A glutamate sits on a helix of this target, a DUF1844 domain-containing protein from an Acidobacteriota bacterium, with a leucine- and alanine-rich surface on one side and a proline-rich loop on the other. The binder that meets it is an antibody Fv.

Target sequence: MADQPQITFTLFVLSLAASAEIHLGSLPPPGSDKPQPPNLKAASHLIEVLAMLKDKTSGNLDEDEERRVDSVLYDLRLRFVEASGGEKRVVEP

Starting design: VH: EVQLQQSGPELVRPGASMKISCKASGYTITGYSMNWVKQSHGKNLEWIGLIIPRYDYTSYNQKFKGKATLTVDKSSSTAYMELLSLTSEDSAVYYCARGSIYSFNSNYLAYWGQGTTLTVSS VL: QAVVTQESALTTSPGETVTLTCRSSTGAITTSDGVNWVQEKPDHLFTGLIGGTSNRLPGVPARFSGSLIGDKAALTITGAQTEDEAIYFCALNVNNQFVFGGGTKLTVL

Structure prediction before any mutation:
């Protein structure tokens, strides 16, 4: 029986983040080296799912898990604004 | 095409540490995971762990926690595995292998490095 | 901990169909086990063949196919060629972790 990772929540969050990034056009889909045109509706939906997961787990995450989900949401929202034709936002040059 | 070029063979003393490099070319490393595998006695394979450069995430086989440390230098497209407190049981051939970062059971080891032979000799 | 078992050796002839199997000590192998098949040729030349039980990886000849047969995972080589002489490993991939089998030495005479 393989040892389940101690941070199974984190792995799930990263899987959703990767899916959102594919829809944002910042990550190529599996089996391709080319990003696809953005699907902002699908990307927004996945970001909303992640936001819901953060809300539902509030007070129930360890420090690393909380930091990870916050960082993922921040980065995805920034990339969403960039993909939607908004002005580029420099978070950290 | 996709290539994973590992550092050359190493002969080290027991108790030492050493770092194996794996330079990736022909693809963008932040789109994939890098897995590490140990081959003992020219035969048995053991998965050591993986690193996902896009998210700075590592996962280790419990057997190798405390023995191996995985890092990546994104600017040079090079993954590293450091092995600590070496013993004769660490003598093996070590491989890097590119995997996926999608879904839990979709980690496909399509491309492998040429292997790095480590000999730990008293 | 799962033990993944493969035939230690198999012999076939050019043009024949050969099937290599992979079983788990923890029960029947399913698609959720994410089976990989990997080929090792002389001088540590490793190539991925199959991922996700049946998905042929880039550049892999069509004669290689992966499937489930009963409780086991299977790699079938339809019309084996002399260059297919190699060691073949299966691996289960669960929660991004791998457990490898002991490998099958395939001889093509």
């Amino acid at each position: 029986m393989a040892d389940q990772p101690q941070i199974t929540f984190t792995l799930f969050v990263l899987s959703l983040a990767a899916s959102a990034e594919i829809h944002l056009g910042s990550l190529p889909p599996p089996g391709s080296d080319k990003p696809q045109p953005p699907n902002l509706k699908a990307a927004s939906h996945l970001i909303e799912v992640l936001a819901m997961l953060k809300d539902k787990t509030s007070g129930n995450l360890d420090e690393d898990e909380e930091r990870r989900v916050d960082s993922v949401l921040y980065d995805l929202r920034l990339r969403f604004v960039e993909a939607s034709g908004g002005e580029k936002r420099v978070v950290e040059p | 095409e996709v290539q994973l070029q590992q550092s050359g063979p190493e002969l080290v003393r027991p108790g030492a540490s050493m770092k194996i490099s794996c330079k990736a070319s022909g693809y963008t490393i932040t789109g994939y995971s890098m897995n590490w595998v140990k081959q003992s006695h020219g035969k048995n394979l053991e998965w050591i762990g993986l690193i996902i450069p896009r998210y700075d995430y590592t996962s280790y086989n419990q057997k190798f926690k405390g023995k191996a440390t995985l890092t990546v230098d994104k600017s040079s497209s090079t993954a590293y595995m450091e092995l600590l407190s070496l013993t004769s049981e660490d003598s093996a051939v070590y491989y890097c292998a590119r995997g996926s970062i999608y879904s839990f059971n979709s980690n496909y080891l399509a491309y492998w490095g040429q292997g790095t032979t480590l000999t730990v000799s008293s | 901990q799962a033990v993944v078992t493969q035939e230690s050796a198999l012999t076939t002839s050019p043009g024949e169909t050969v099937t290599l199997t992979c079983r788990s000590s923890t029960g029947a192998i399913t698609t959720s086990d994410g089976v990989n098949w990997v080929q090792e040729k002389p001088d540590h030349l490793f190539t991925g063949l199959i991922g996700g039980t049946s998905n042929r990886l880039p550049g892999v000849p069509a004669r290689f196919s992966g499937s489930l047969i009963g409780d086991k995972a299977a790699l079938t080589i339809t019309g084996a060629q002399t260059e297919d002489e190699a060691i073949y490993f299966c691996a289960l991939n669960v929660n991004n972790q791998f457990v490898f089998g002991g490998g099958t030495k395939l001889t093509v005479l």

All structures and outcomes here are computed, with nothing measured in a laboratory. Binder residues carry H: (heavy chain) or L: (light chain), and target residues have no prefix. Numbering runs sequentially along each chain rather than following an antibody scheme.

Each round modifies the running best, initially the starting design.

Problem 1. How does H:Thr30→Ser + H:Tyr55→Thr fare?

Solution. The calculation strongly disfavors it. In CDR-H2, H:Tyr55 lies against Leu14, Ala17, Ala18 and Glu21. It hydrogen-bonds to Glu21 and the Ala18 backbone, while its own backbone bonds to Arg68. H:Thr30, in CDR-H1, only grazes Leu27. The variant cannot be placed reliably on the target. Losing the ring is the likelier cause, though the substitutions are not tested apart.

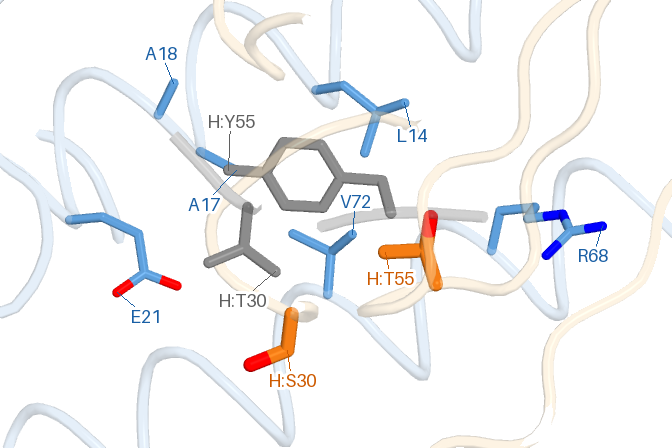
H:Tyr55→Thr + H:Thr30→Ser near Leu14, Ala18 and Glu21, with old side chains gray, new ones orange and target residues blue. Each close-up shows one of several predicted models, with close polar atoms joined by dashes; only those that persist from model to model count as bonds in the text.

Problem 2. What does H:Tyr57→Asn do?

Solution. It is heavily disfavored. This CDR-H2 tyrosine covers Thr10, Leu11 and Leu14, and without it no dependable complex is predicted. A small, polar amide probably cannot cover that largely hydrophobic stretch of helix.

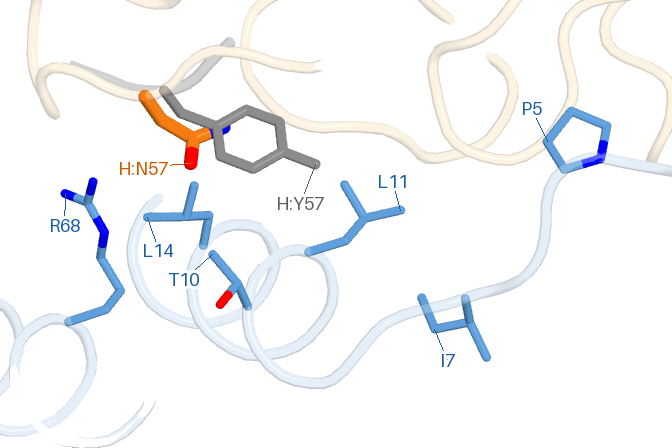
H:Tyr57→Asn with Thr10, Leu11 and Leu14.

Problem 3. What comes of H:Tyr55→Leu + H:Phe104→Pro?

Solution. The pair is strongly disfavored. It removes the ring over Leu14 and Ala18 along with the CDR-H3 ring touching Leu11 and Phe12, leaving the binder's placement uncertain. Leucine lacks a flat face and proline constrains the backbone, so either could be responsible.

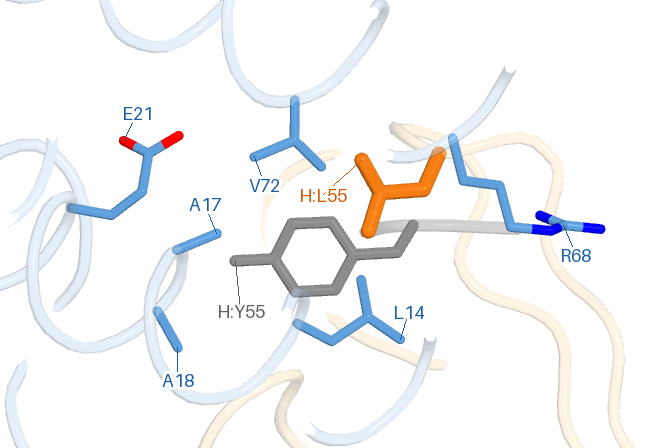
H:Tyr55→Leu beside Leu14, Ala17, Ala18 and Glu21.

Problem 4. How does H:Tyr32→His + H:Tyr55→Phe compare?

Solution. The calculation is about indifferent, and the starting design stays. H:Phe55 retains contact with Leu14, Ala17 and Ala18 but gives up the hydrogen bonds to Glu21 and Ala18. In CDR-H1, H:His32 loses the tyrosine's hydrogen bond to Asp33, which gains a salt bridge with H:Arg98. The ring at H:55 seems to matter more than its hydroxyl, although the changes could offset each other.

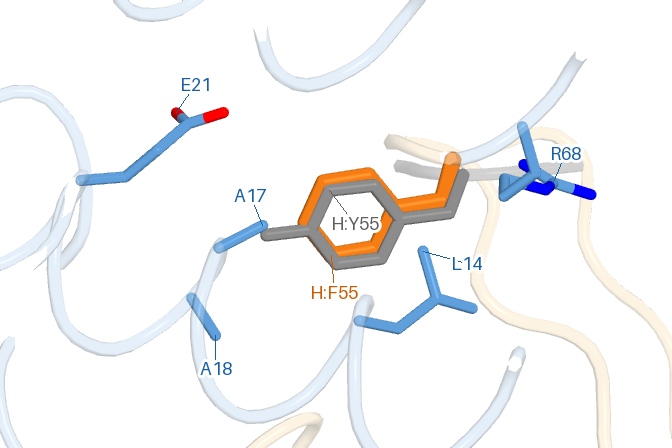
H:Tyr55→Phe with Leu14, Ala17, Ala18 and Glu21.

Problem 5. What is the effect of H:Arg54→Gln + H:Tyr55→Asp?

Solution. This is disfavored by a wide margin. H:Arg54, in CDR-H2, forms a salt bridge with Glu21, rests against Leu27 and hydrogen-bonds to the Ser26 backbone. The variant has no trustworthy pose, but removing a positive charge and adding a negative one near Glu21 plausibly compounds the loss of the ring.

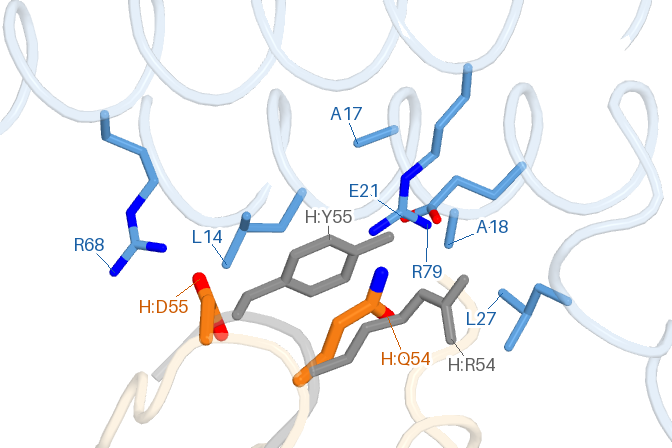
H:Arg54→Gln + H:Tyr55→Asp near Glu21, Leu27 and Arg79.

Problem 6. Where does H:Gly31→Ser + L:Val94→Ile lead?

Solution. The calculation strongly favors it, and both substitutions enter the running best. In CDR-H1, the glycine only brushes Leu27, whereas serine sits against Pro28. In CDR-L3, the valine has no steady partner, whereas the longer isoleucine reaches Pro5.

Elsewhere, H:Tyr32 gains Pro28, H:Ser100 gains Pro30 and H:Arg98 pairs with Asp33, while H:Tyr102 loses Ala18 and its bond to the Pro28 backbone. A closer fit around the prolines may explain the gain, but neither substitution can be credited alone.

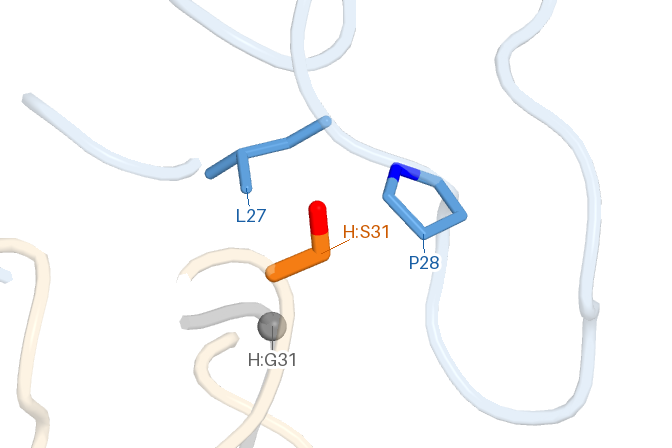
H:Gly31→Ser with Leu27 and Pro28.

Problem 7. What happens with H:Arg54→Pro + H:Tyr55→Glu?

Solution. It is sharply disfavored. The arginine that pairs with Glu21 and the ring that covers the helix both go, and the prediction settles on no convincing arrangement. Proline may distort CDR-H2, and the new glutamate may repel Glu21.

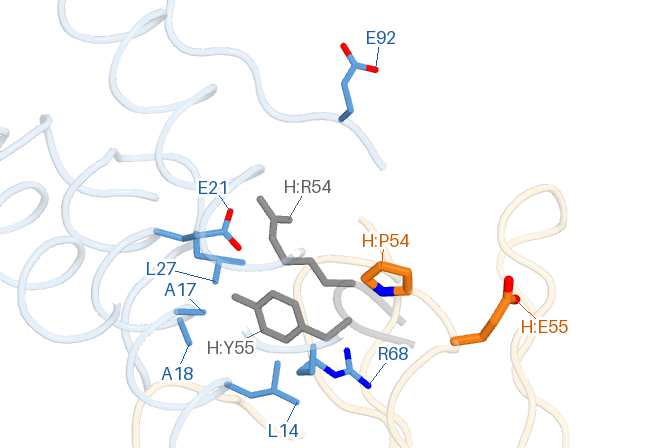
H:Arg54→Pro + H:Tyr55→Glu near Ala18, Glu21 and Leu27.

Problem 8. How is H:Tyr32→Ile judged?

Solution. The calculation disfavors it. In the running best, the tyrosine leans on Pro28 and hydrogen-bonds to the Ser32 backbone, whereas isoleucine touches Leu27 instead. Contacts shift in CDR-H2 too, where H:Arg54 leaves Ser26 and Leu27 and gains a salt bridge with Asp75. A branched side chain probably fits Pro28 less well than a flat ring.

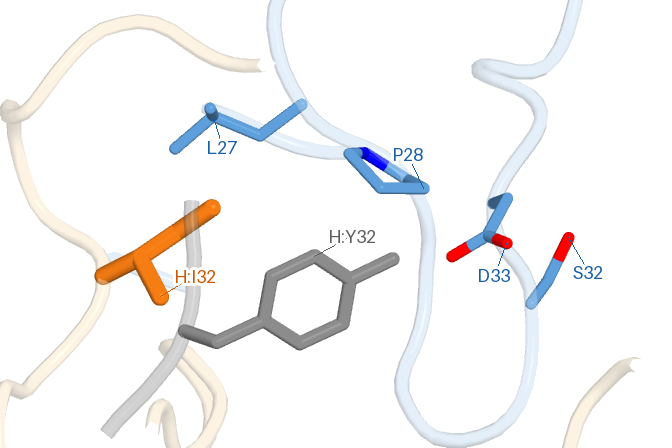
H:Tyr32→Ile among Leu27, Pro28, Ser32 and Asp33.

Problem 9. What follows from H:Ser106→Asp + L:Gln97→Arg?

Solution. Together they are disfavored. H:Ser106, in CDR-H3, touches Pro30, but aspartate finds no steady partner. In CDR-L3, arginine meets Pro5 as the glutamine does. Contacts from H:Tyr32 to Pro28, H:Arg98 to Asp33 and H:Ser100 to Pro30 also disappear. That pattern points tentatively to the heavy-chain substitution.

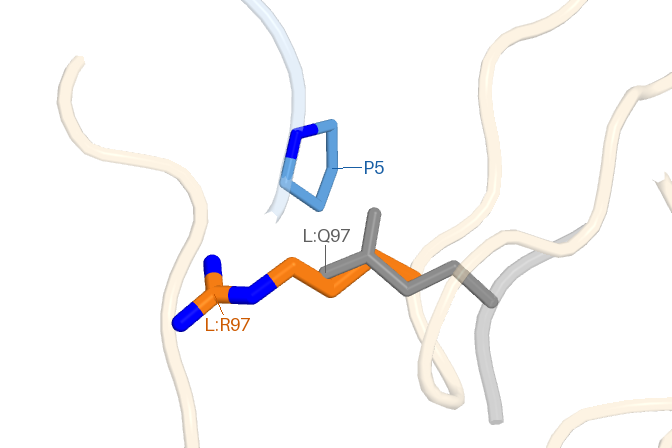
L:Gln97→Arg beside Pro5.

Problem 10. How does H:Phe104→Leu + L:Asn95→Lys turn out?

Solution. The calculation heavily disfavors the pair. H:Phe104 now rests on Ile7 and Phe12, and leucine holds neither. L:Asn95, in CDR-L3, hydrogen-bonds to the Pro5 backbone and contacts Gln6, while lysine merely skims both. L:Ile94 and L:Gln97 also lose Pro5, suggesting a poorer fit along the target's N-terminal segment, to which either substitution could contribute.

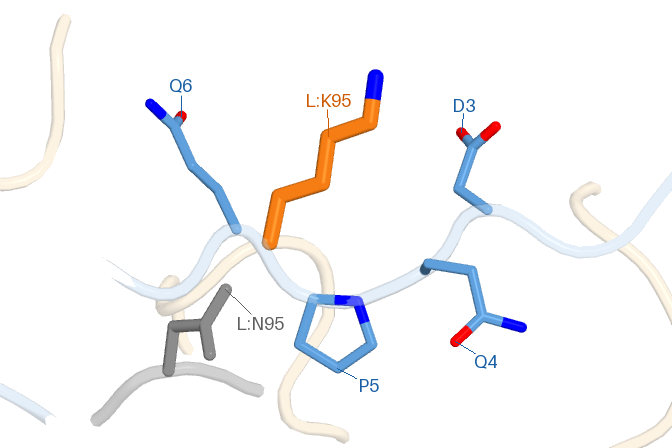
L:Asn95→Lys with Asp3, Gln4, Pro5 and Gln6.

Problem 11. What does H:Tyr32→Phe bring?

Solution. It is favored by the calculation and joins the running best. Phenylalanine keeps Pro28, gives up the hydrogen bond to the Ser32 backbone and lies against Asp33. Together with round 8, this suggests that the ring is the useful part. The contacts do not show clearly why dropping the hydroxyl helps.

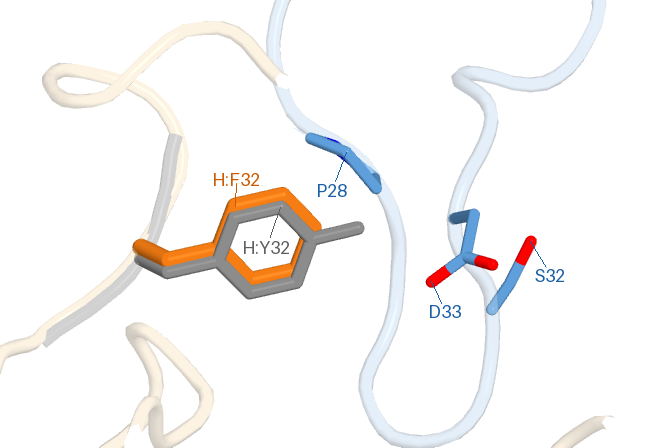
H:Tyr32→Phe with Pro28, Ser32 and Asp33.

Problem 12. What is the result of H:Phe104→Gly?

Solution. Glycine is disfavored. The phenylalanine spans Ile7, Phe12 and Ser15 in the running best, and glycine makes no lasting contact. Lost hydrophobic packing is the likely cost, perhaps along with a more flexible CDR-H3.

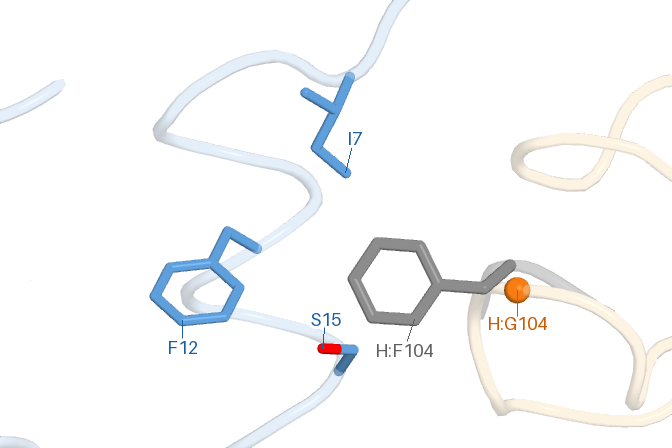
H:Phe104→Gly near Ile7, Phe12 and Ser15.

Problem 13. How does H:Ser31→Glu + H:Tyr55→Ser perform?

Solution. It comes out strongly disfavored. H:Glu31 keeps Pro28 and adds Leu27, but H:Ser55 retains only the backbone bond to Arg68, losing Leu14, Ala18 and Glu21. H:Arg54 also loses its bond to Ser26. The uncovered helix is the more probable cause, though a cost from the new charge cannot be excluded.

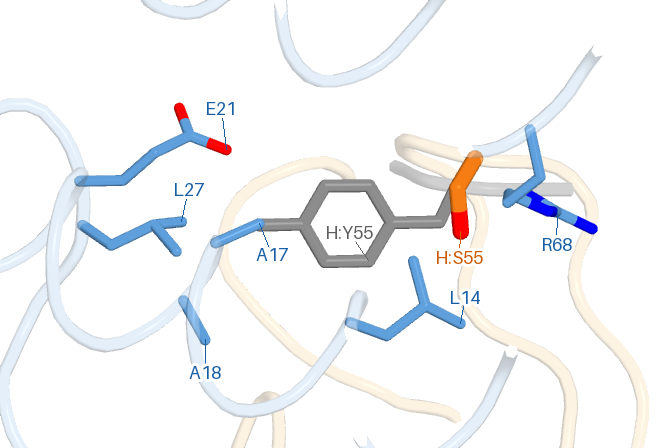
H:Tyr55→Ser with Leu14, Ala18, Glu21 and Arg68.

Problem 14. What about H:Ser100→Leu + H:Ser106→Thr?

Solution. The calculation disfavors this CDR-H3 pair. Both serines touch Pro30, a contact that leucine preserves and threonine loses. Nearby, H:Tyr108 trades its packing against Pro30 and Gly31 for a hydrogen bond to the Gly31 backbone, and H:Tyr111 loses its bond to Asp33. Extra bulk at either position may disturb how the two loops meet.

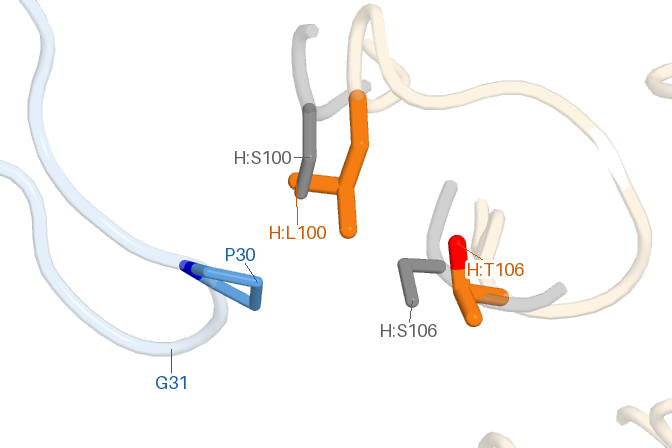
H:Ser100→Leu + H:Ser106→Thr beside Pro30 and Gly31.

Problem 15. Where does H:Ser100→Asp + L:Ile94→Leu land?

Solution. It is neither favored nor disfavored, and the running best stands. Aspartate keeps Pro30 and adds a hydrogen bond to the Gly31 backbone, while leucine meets Pro5 as isoleucine does. Both positions appear to allow some variation, and the extra bond brings no evident net gain.

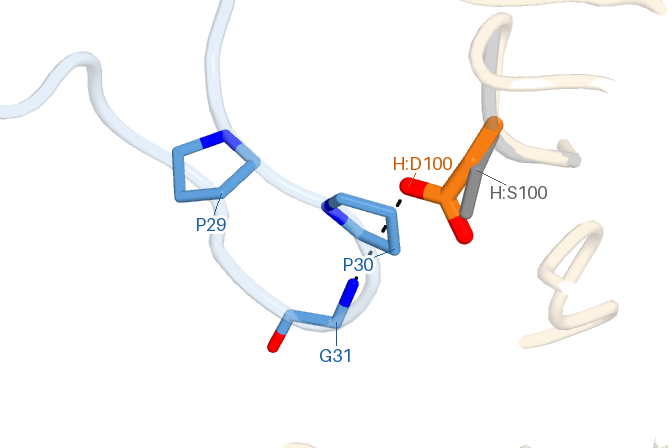
H:Ser100→Asp with Pro29, Pro30 and Gly31.

Problem 16. What does the calculation make of H:Tyr55→Asp + L:Gln97→Met?

Solution. It strongly disfavors them. Methionine preserves the glutamine's contact with Pro5. H:Asp55 touches Leu14 and forms a salt bridge with Arg68, but loses Ala18 and Glu21. Its neighbor H:Arg54 loses packing against Glu21 and Leu27 and its bond to Ser26. The new charge pair apparently cannot replace the ring, though the methionine's share is unknown.

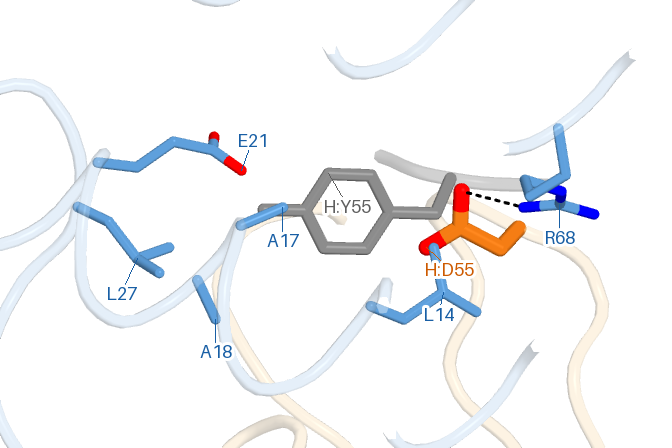
H:Tyr55→Asp near Leu14, Ala18, Glu21 and Arg68.

The best design overall carries H:Gly31→Ser + H:Tyr32→Phe + L:Val94→Ile, from rounds 6 and 11. The calculation strongly favors it over the start and predicts its interface with confidence.

Final design: VH: EVQLQQSGPELVRPGASMKISCKASGYTITSFSMNWVKQSHGKNLEWIGLIIPRYDYTSYNQKFKGKATLTVDKSSSTAYMELLSLTSEDSAVYYCARGSIYSFNSNYLAYWGQGTTLTVSS VL: QAVVTQESALTTSPGETVTLTCRSSTGAITTSDGVNWVQEKPDHLFTGLIGGTSNRLPGVPARFSGSLIGDKAALTITGAQTEDEAIYFCALNINNQFVFGGGTKLTVL

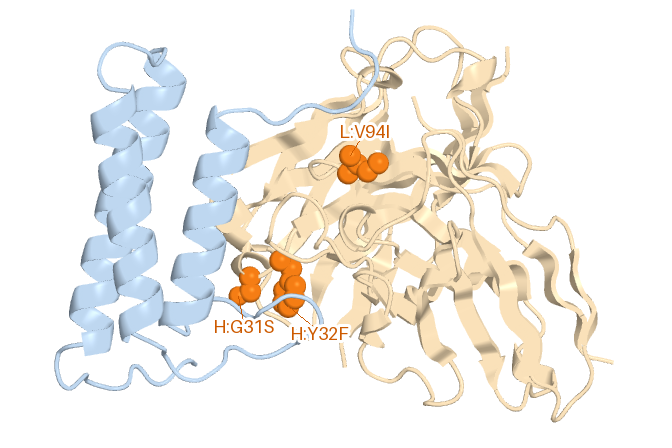
The whole final complex, with the target pale blue, the binder pale orange and the side chains that differ from the start as orange spheres.

Against the helix that carries Glu21, the predictions favor aromatic side chains: H:Tyr55 over Leu14 and Ala18, H:Tyr57 over Thr10 and Leu14, and H:Phe104 against Phe12 and nearby Ile7. Single substitutions support H:Tyr57 and H:Phe104. H:55 changes only in pairs, but every variant lacking its ring is strongly disfavored, while phenylalanine appears tolerated. H:Arg54 supplies a positive partner for Glu21, though its contribution is never isolated.

Around the target's prolines, the predictions favor serine at H:31 and phenylalanine at H:32 against Pro28, serine at H:106 against Pro30, and isoleucine or perhaps leucine at L:94 against Pro5, with L:Asn95 bonding to that residue's backbone. Apart from H:32, these preferences rest on paired substitutions.

The calculation argues against replacing the helix-facing rings with small, aliphatic or acidic side chains, and against isoleucine at H:32. Less certainly, it also argues against charge or branching at H:106 and lysine at L:95.